Nanobody edits against a phage protein

Target, a phage protein from bacteria: MKRKPKYSESWRERAADLQIKIEAAILLAAAYPGDESWLYRTHNWVCEVAEGHAPEWWSDLDCEAVLPREEKRVHLFTEAQMMRGRSHKLVALSVTP

Starting nanobody, numbered sequentially along the chain: QVQLQESGGGLVQAGGSLRLSCAASGRTSDISGIGWFRQAPGKEREFVATVLTLGDVLVYADFVKGRFTLSRDNAKNMVYLQMNSLKPEDTAVYYCGALINRRERGESPEPIYWGQGTQVTVSS

Predicted complex (target, then binder):
């Protein structure tokens, strides 16, 4: 019963990338005291956008207005946390079976 | 709902190696990432490394500098931390923590699920 989203696949992929960055930010922040509820709330709706399950009115224009802003917010938060714990670099590795 | 158990800690001489394991059980399909953290006496807990389920993305703290390697065995629901070239300043209790996947907008956050910890002691 799922309908086609009114926003592009490239925006879905970008939301999926943001989802990964938010998850990294949540785990990184778990080392330090603080209120990260905004990260969980942001993660929840970004997951819906990535899966094509955003509300019916959500369009390419909404993605363009919201996703880059949230990307920057998450990025700045992550940089601040890394300065507390010494910086690191995001890498992709293969999983050993 | 999700249980984590660390193992593999112990006493080792500087320059030595240890392999820590984090075994996950329960509703493991809900886990979106597992991280390693450590806490030495009198210090804040600090991030060590994490692996995210989506894309098999690995993140390491700067102090690791290639000495520690994460790996994952999906069939066994295990995450490993191979620690090489150990230094006395690596002495700490090491914890694994799991982030639970959230799918509904506006839900209250769920805390990180923590293991009990395993002691790593590196002697000079």
């Amino acid at each position: 019963m799922k309908r086609k989203p009114k926003y592009s696949e490239s925006w879905r992929e970008r939301a999926a990338d943001l989802q990964i960055k938010i998850e990294a930010a949540i785990l990184l922040a778990a080392a330090y005291p603080g209120d990260e509820s905004w990260l969980y709330r942001t993660h929840n709706w970004v997951c819906e956008v990535a899966e094509g399950h955003a509300p019916e009115w959500w369009s390419d224009l909404d993605c363009e207005a919201v996703l880059p802003r949230e990307e920057k917010r998450v990025h700045l938060f992550t940089e601040a946390q890394m300065m507390r714990g010494r910086s690191h670099k995001l890498v992709a590795l293969s999983v050993t079976p | 709902q999700v249980q984590l158990q660390e193992s593999g800690g112990g006493l080792v001489q500087a320059g030595g190696s240890l392999r820590l394991s984090c075994a996950a059980s329960g509703r493991t399909s809900d886990i979106s990432g597992i991280g390693w953290f450590r806490q030495a006496p009198g210090k804040e807990r600090e991030f060590v490394a994490t692996v995210l389920t989506l894309g098999d993305v690995l993140v390491y703290a700067d102090f690791v500098k290639g000495r520690f390697t994460l790996s994952r065995d999906n069939a066994k629901n295990m995450v490993y931390l191979q620690m090489n070239s150990l230094k006395p300043e690596d002495t700490a209790v090491y914890y694994c923590g799991a982030l639970i996947n959230r799918r509904e907008r506006g839900e209250s956050p769920e805390p990180i699920y923590w293991g009990q910890g395993t002691q790593v002691t590196v002697s000079s």

All structures and binding effects described here were computed, and experiments would be needed to confirm them.

The first mutant, Leu99Met in the nanobody's CDR3, ranked about level with the starting design. Methionine is hydrophobic like leucine but unbranched and more flexible. Neither design could be placed on the target with confidence, so there were no reliable contacts to compare, and the starting design remained the current lead.

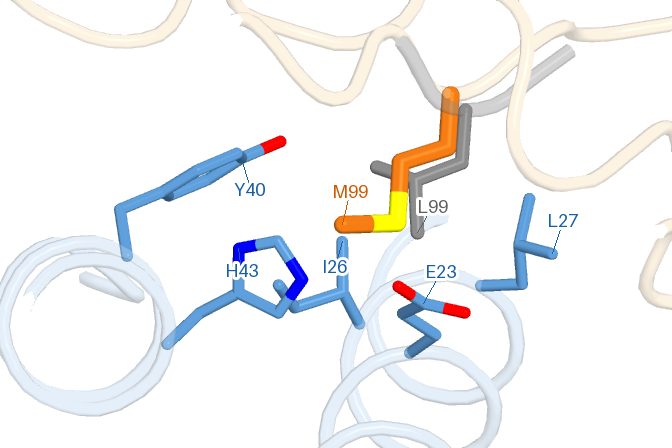
Leu99Met is shown with target Glu23, Ile26, Leu27, Tyr40 and His43, with the old side chain in gray, the new one in orange and the target's residues in blue. Here and below, any dashes link polar atoms that lie close in one sampled model; the text goes by what most predictions agree on, which may be fewer bonds.

Leu58Ala + Leu99Gly, in CDR2 and CDR3 respectively, ranked lower than the starting design. Both edits removed hydrophobic bulk, and glycine also allows more backbone motion. The binding mode was still uncertain, however, so the decline could not be traced to a contact or to either edit alone. Both leucines were kept.

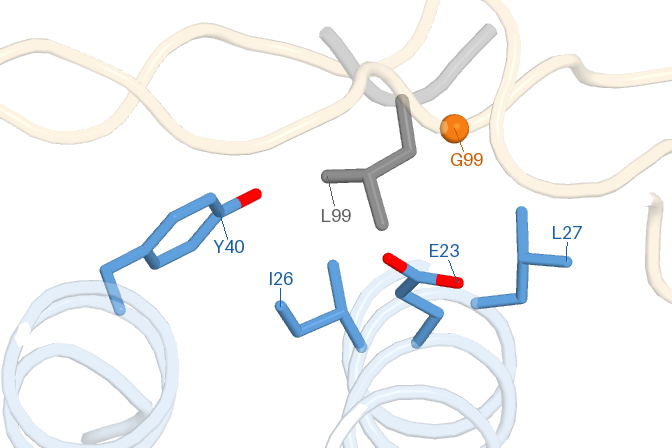
The Leu99Gly edit is shown with target Glu23, Ile26, Leu27 and Tyr40.

Leu54Lys, in CDR2, was predicted to stabilize the complex greatly. A credible binding mode now emerged, with the new lysine lying against target Ile20. Lysine has a hydrocarbon stem that can cover a nonpolar neighbor while its charged tip stays in water, which may suit this spot. That modest contact did not fully explain so large a gain. The mutant became the current lead.

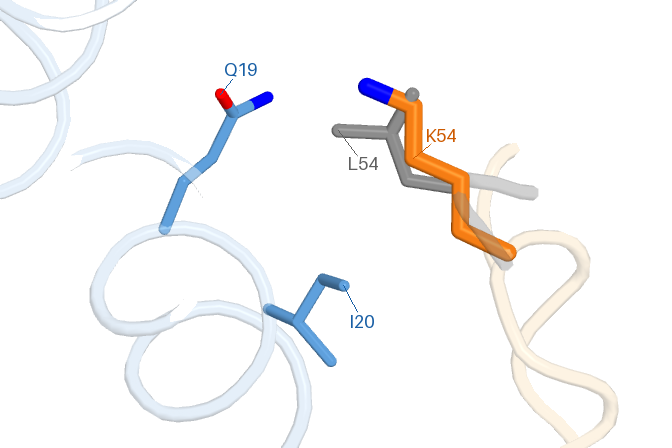
Leu54Lys is shown with target Gln19 and Ile20.

The CDR3 edit Arg105Ser was expected to make little difference. Neither the long, charged arginine nor the small serine made a consistent contact with the target in these models, so the exchange apparently had little to disturb. Arg105 was retained.

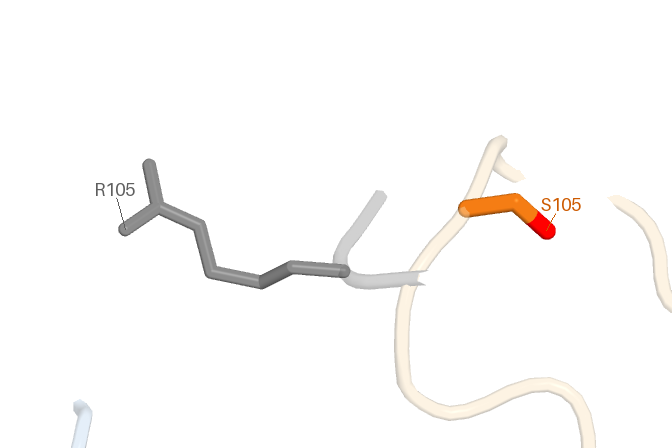
Arg105Ser is shown with the old binder laid onto the new pose and no target residue close enough to draw.

Ile34Val + Ser108Gly ranked higher than the current lead. In CDR1, Val34 grazed target Leu27 just as isoleucine had. In CDR3, Ser108 had brushed target Tyr40 and Asn44, whereas glycine brushed only Asn44. Smaller side chains, or the backbone freedom of glycine, might have let the loops settle more comfortably, but these faint contacts offered no clear explanation. The edits were not tested separately, and both were carried forward.

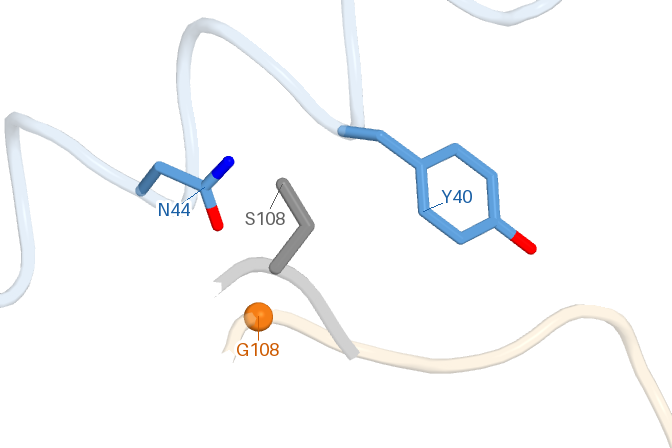
The Ser108Gly edit is shown with target Tyr40 and Asn44.

Combining two CDR2 edits, Leu52Asn + Lys54Ile, was predicted to destabilize the complex. Leu52 had rested against Ile20, Glu23 and Ala24 on a target helix, but the polar asparagine only skimmed Ile20. Ile54 made no lasting contact where lysine had reached Ile20. Elsewhere, nanobody Arg45 left target Ala31, and nanobody Asn101 lost its hydrogen bond to target Glu23. Poorer coverage of the helix was a likely cause, although this mutant alone could not divide the blame. It was set aside.

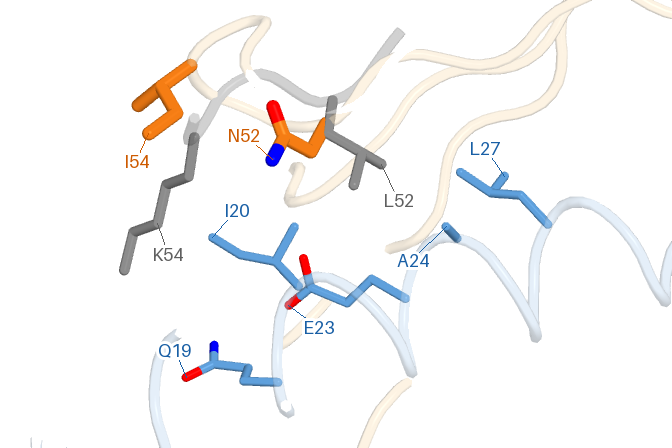
Leu52Asn + Lys54Ile is shown with target Gln19, Ile20, Glu23, Ala24 and Leu27.

Gly97Pro + Asn101Asp, both in CDR3, ranked far lower, and the nanobody no longer had a dependable placement. In the current lead, Gly97 lightly touched target Leu27, while Asn101 hydrogen-bonded to target Glu23 and His43. Proline could have distorted the base of the loop, and aspartate would have brought a negative charge close to that of Glu23. Either or both might have been responsible, and neither edit was kept.

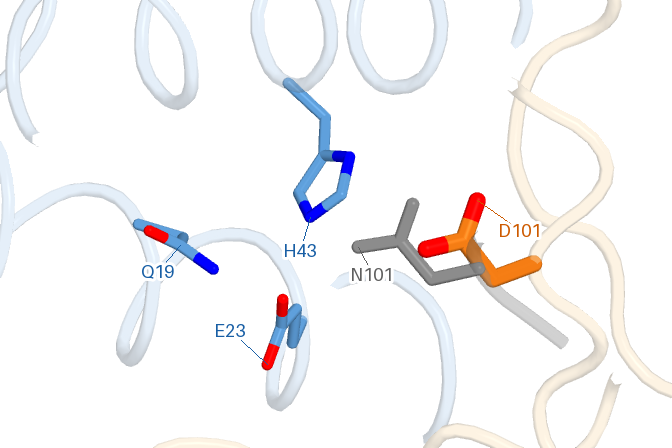
The Asn101Asp edit is shown with target Gln19, Glu23 and His43.

Ile112Phe, near the end of CDR3, was expected to hurt binding. The aromatic ring preserved isoleucine's contact with target Leu27 and also reached Ala30. However, nanobody Pro109 lost its packing against target Tyr40 and His43, and the hydrogen bond from nanobody Asn101 to target Glu23 disappeared. The larger side chain seemed to win local contact by displacing the rest of the loop, so isoleucine stayed.

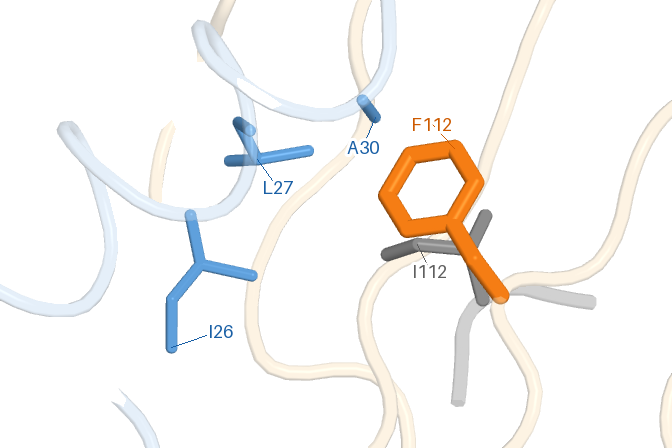
Ile112Phe is shown with target Ile26, Leu27 and Ala30.

With Asn101Tyr in CDR3, the ranking was essentially unchanged. The tyrosine lay against target His43, replacing asparagine's hydrogen bonds to Glu23 and His43. Meanwhile, nanobody Lys54 left target Ile20, and nanobody Arg103 lost its contact with target Cys47 and its salt bridge to Glu48. Aromatic packing may have offset these losses, and the asparagine's hydrogen bonds were apparently replaceable. The current lead was retained.

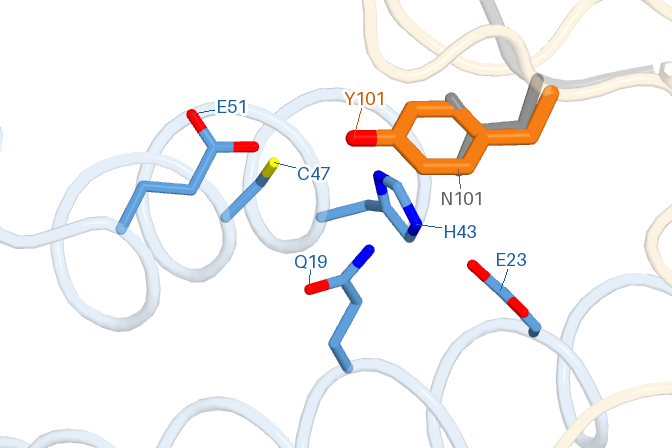
Asn101Tyr is shown with target Gln19, Glu23, His43, Cys47 and Glu51.

The CDR3 mutant Arg103Met was predicted to destabilize the complex. Arginine had lain against target Cys47 and formed salt bridges with Glu48 and Glu51. Methionine, also long but uncharged, made only glancing contacts with target Gln19, Cys47 and Glu51. This acidic patch appeared to favor a positive charge, for which hydrophobic bulk was a poor substitute. Arg103 was kept.

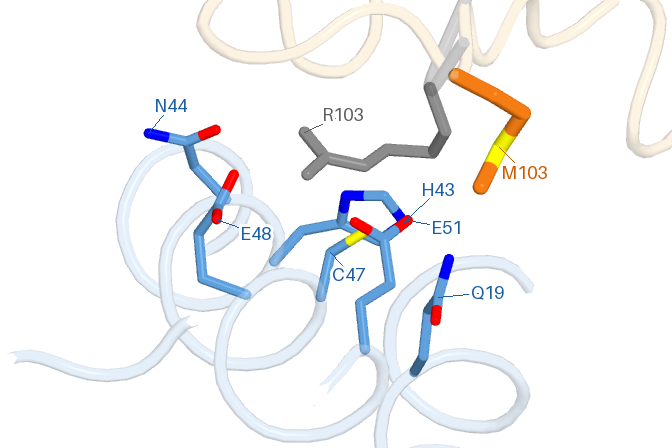
Arg103Met is shown with target Gln19, His43, Asn44, Cys47, Glu48 and Glu51.

Glu110Phe, also in CDR3, ranked lower than the current lead. Residue 110 had formed a hydrogen bond to target Tyr40 through its backbone, and phenylalanine instead packed against target Ile26, Tyr40 and His43. That looked attractive locally, but the nanobody's Arg45, Pro109 and Ile112 lost contact with target Ala31, His43 and Leu27, respectively. Making room for the ring probably cost more than it returned, and the edit was dropped.

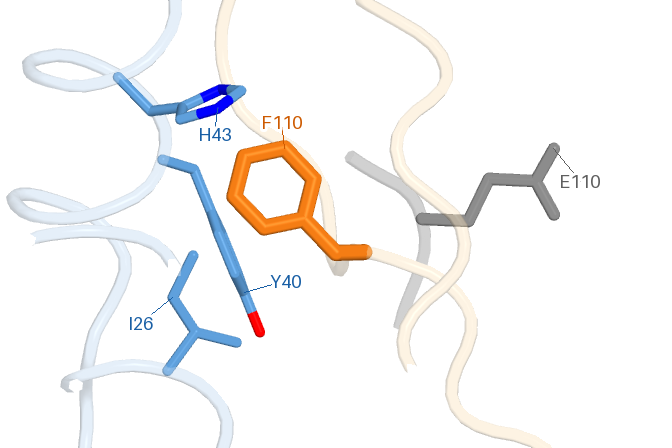
Glu110Phe is shown with target Ile26, Tyr40 and His43.

At the neighboring CDR3 position, Pro109Tyr was expected to hurt. Proline had nestled against target Tyr40 and His43, whereas tyrosine lay against Tyr40 and Asn44. Nanobody Lys54 also came away from target Ile20, and nanobody Asn101 lost its hydrogen bond to target Glu23. Proline's compact ring restrains the backbone, so it may have shaped the loop as well as fitting the surface. It remained in the current lead.

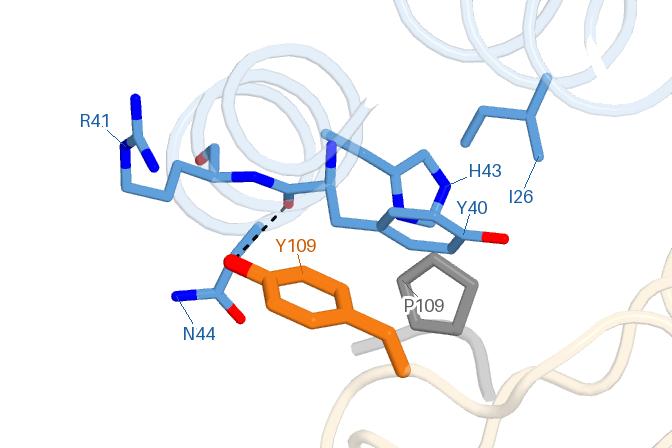
Pro109Tyr is shown with target Ile26, Tyr40, Arg41, His43 and Asn44.

On its own, the CDR2 edit Leu52Asn was predicted to destabilize the complex severely. Asparagine retained contact with target Ile20 but gave up Glu23 and Ala24. The nanobody shifted on the target, separating its Arg45 from Ala31 and breaking the hydrogen bond from its Asn101 to Glu23. A polar amide was probably ill suited to this largely nonpolar site. The edit was therefore unfavorable even without Lys54Ile, although the contacts did not explain why the earlier pair had fared less badly. It was discarded.

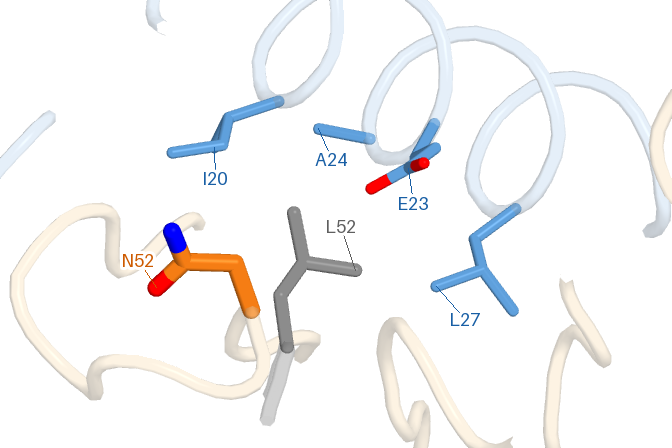
Leu52Asn is shown with target Ile20, Glu23, Ala24 and Leu27.

Leu52Ile, at the same position, ranked higher than the current lead. Isoleucine covered the same target residues as leucine: Ile20, Glu23 and Ala24. Unlike asparagine, it preserved the hydrophobic character of the site, and its branch nearer the backbone may have given a snugger fit or a steadier loop. The contacts themselves did not distinguish the two isomers. This mutant became the current lead.

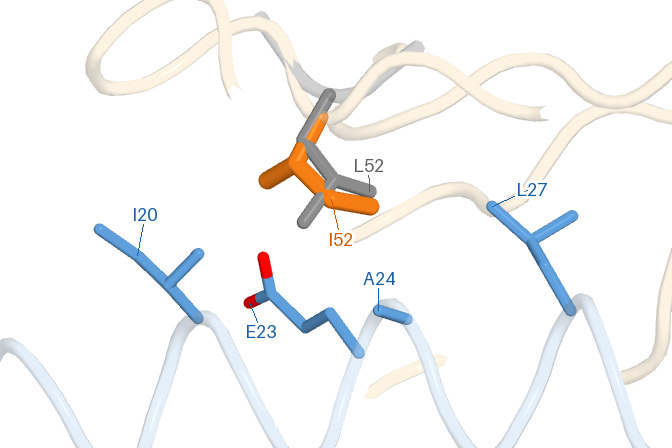
Leu52Ile is shown with target Ile20, Glu23, Ala24 and Leu27.

In CDR1, Ser32Leu was expected to help binding. Serine had scarcely reached target Glu23, while leucine packed against it, plausibly along the nonpolar part of the glutamate side chain. Nanobody Arg45 gained a hydrogen bond to the backbone of target Ala30, and nanobody Arg102 formed salt bridges with target Glu48 and Glu51. In exchange, nanobody Asn101 lost its hydrogen bond to Glu23, and nanobody Arg103 gave up its packing with Cys47 and its salt bridge to Glu48. The benefit may have come from both the fuller packing and this rearrangement. The edit was carried forward.

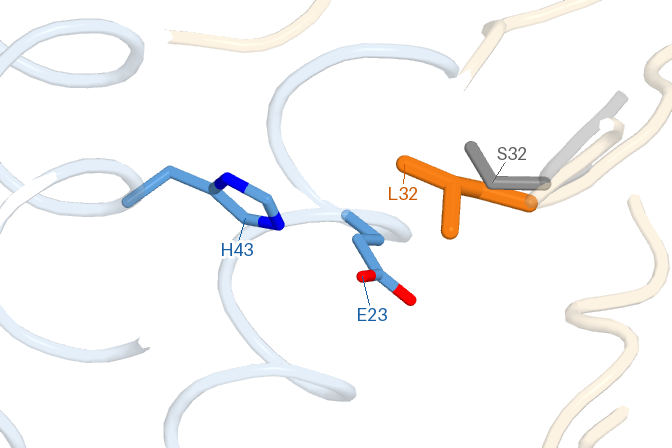
Ser32Leu is shown with target Glu23 and His43.

Thr50Gln, in CDR2, was predicted to leave the stability of the complex about the same. Glutamine kept threonine's contact with target Leu27, extended to Ala24 and hydrogen-bonded to that residue's backbone. Nanobody Lys54 gained contact with target Gln19, and nanobody Arg103 with target Asn44 and Cys47. However, the hydrogen bond from nanobody Arg45 to target Ala30 and the salt bridges from nanobody Arg102 to target Glu48 and Glu51 were lost. Gains and losses seemed to cancel, and threonine was retained.

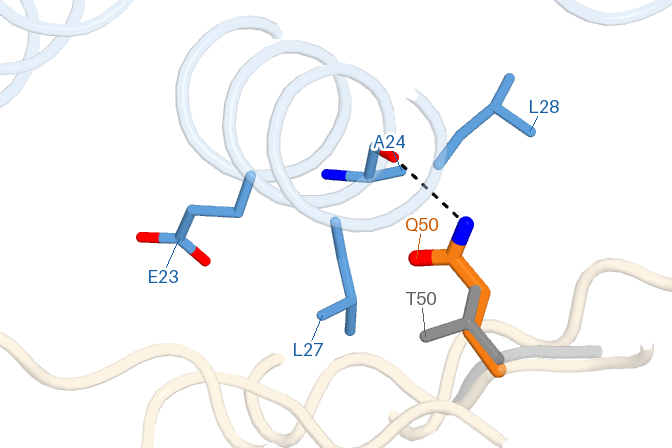
Thr50Gln is shown with target Glu23, Ala24, Leu27 and Leu28.

The best design overall thus carried Ser32Leu + Ile34Val + Leu52Ile + Leu54Lys + Ser108Gly. It ranked far higher than the starting design and had a confidently predicted interface.

Its sequence was: QVQLQESGGGLVQAGGSLRLSCAASGRTSDILGVGWFRQAPGKEREFVATVITKGDVLVYADFVKGRFTLSRDNAKNMVYLQMNSLKPEDTAVYYCGALINRRERGEGPEPIYWGQGTQVTVSS

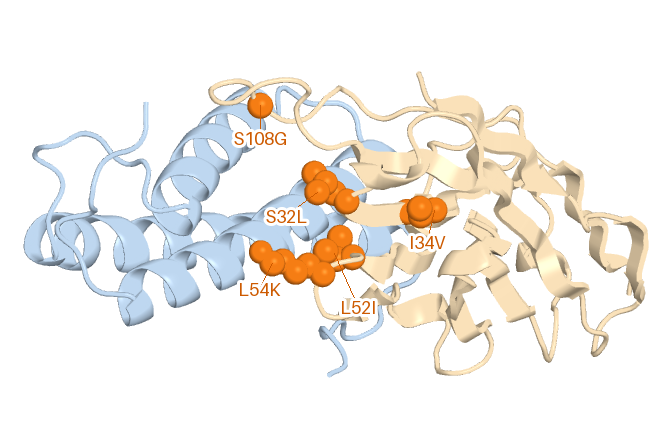
The whole final complex is shown with the target in pale blue, the nanobody in pale orange and the side chains that differ from the start as orange spheres.

Taken together, the predictions favored a close, mostly hydrophobic covering of the target helix from Ile20 to Ala31. Nanobody Ile52, Lys54 and Val57 covered target Ile20, with Ile52 also reaching Glu23 and Ala24. Nanobody Leu32 and Leu99 lay against target Glu23, and nanobody Phe37, Thr50, Leu99 and Ile112 gathered around target Leu27. The framework contributed further through Phe37, Arg45 and Trp114 at the Ala30 and Ala31 end of the helix, and through Phe47 against target Leu28, Tyr32 and Met82. Among the edits tested, the predictions preferred a branched hydrophobic side chain at nanobody positions 32 and 52, especially isoleucine at 52, and lysine over leucine at 54.

The predictions also favored positive charge facing target Glu48 and Glu51. Arg103 supplied it in earlier leads, while Arg102 and Arg105 did so in the final design, so the earlier indifference to Arg105Ser might no longer hold. Nearby, the backbone of nanobody Gly106 hydrogen-bonded to target Asn44 and Glu48, and the compact Pro109 fitted against target Tyr40 and His43. The changes to avoid, according to these models, were a polar asparagine at nanobody position 52, loss of an arginine engaged with the acidic patch, the pairing of Pro97 with Asp101, and aromatic bulk at 109, 110 or 112, where new local contacts came at the expense of the wider fit.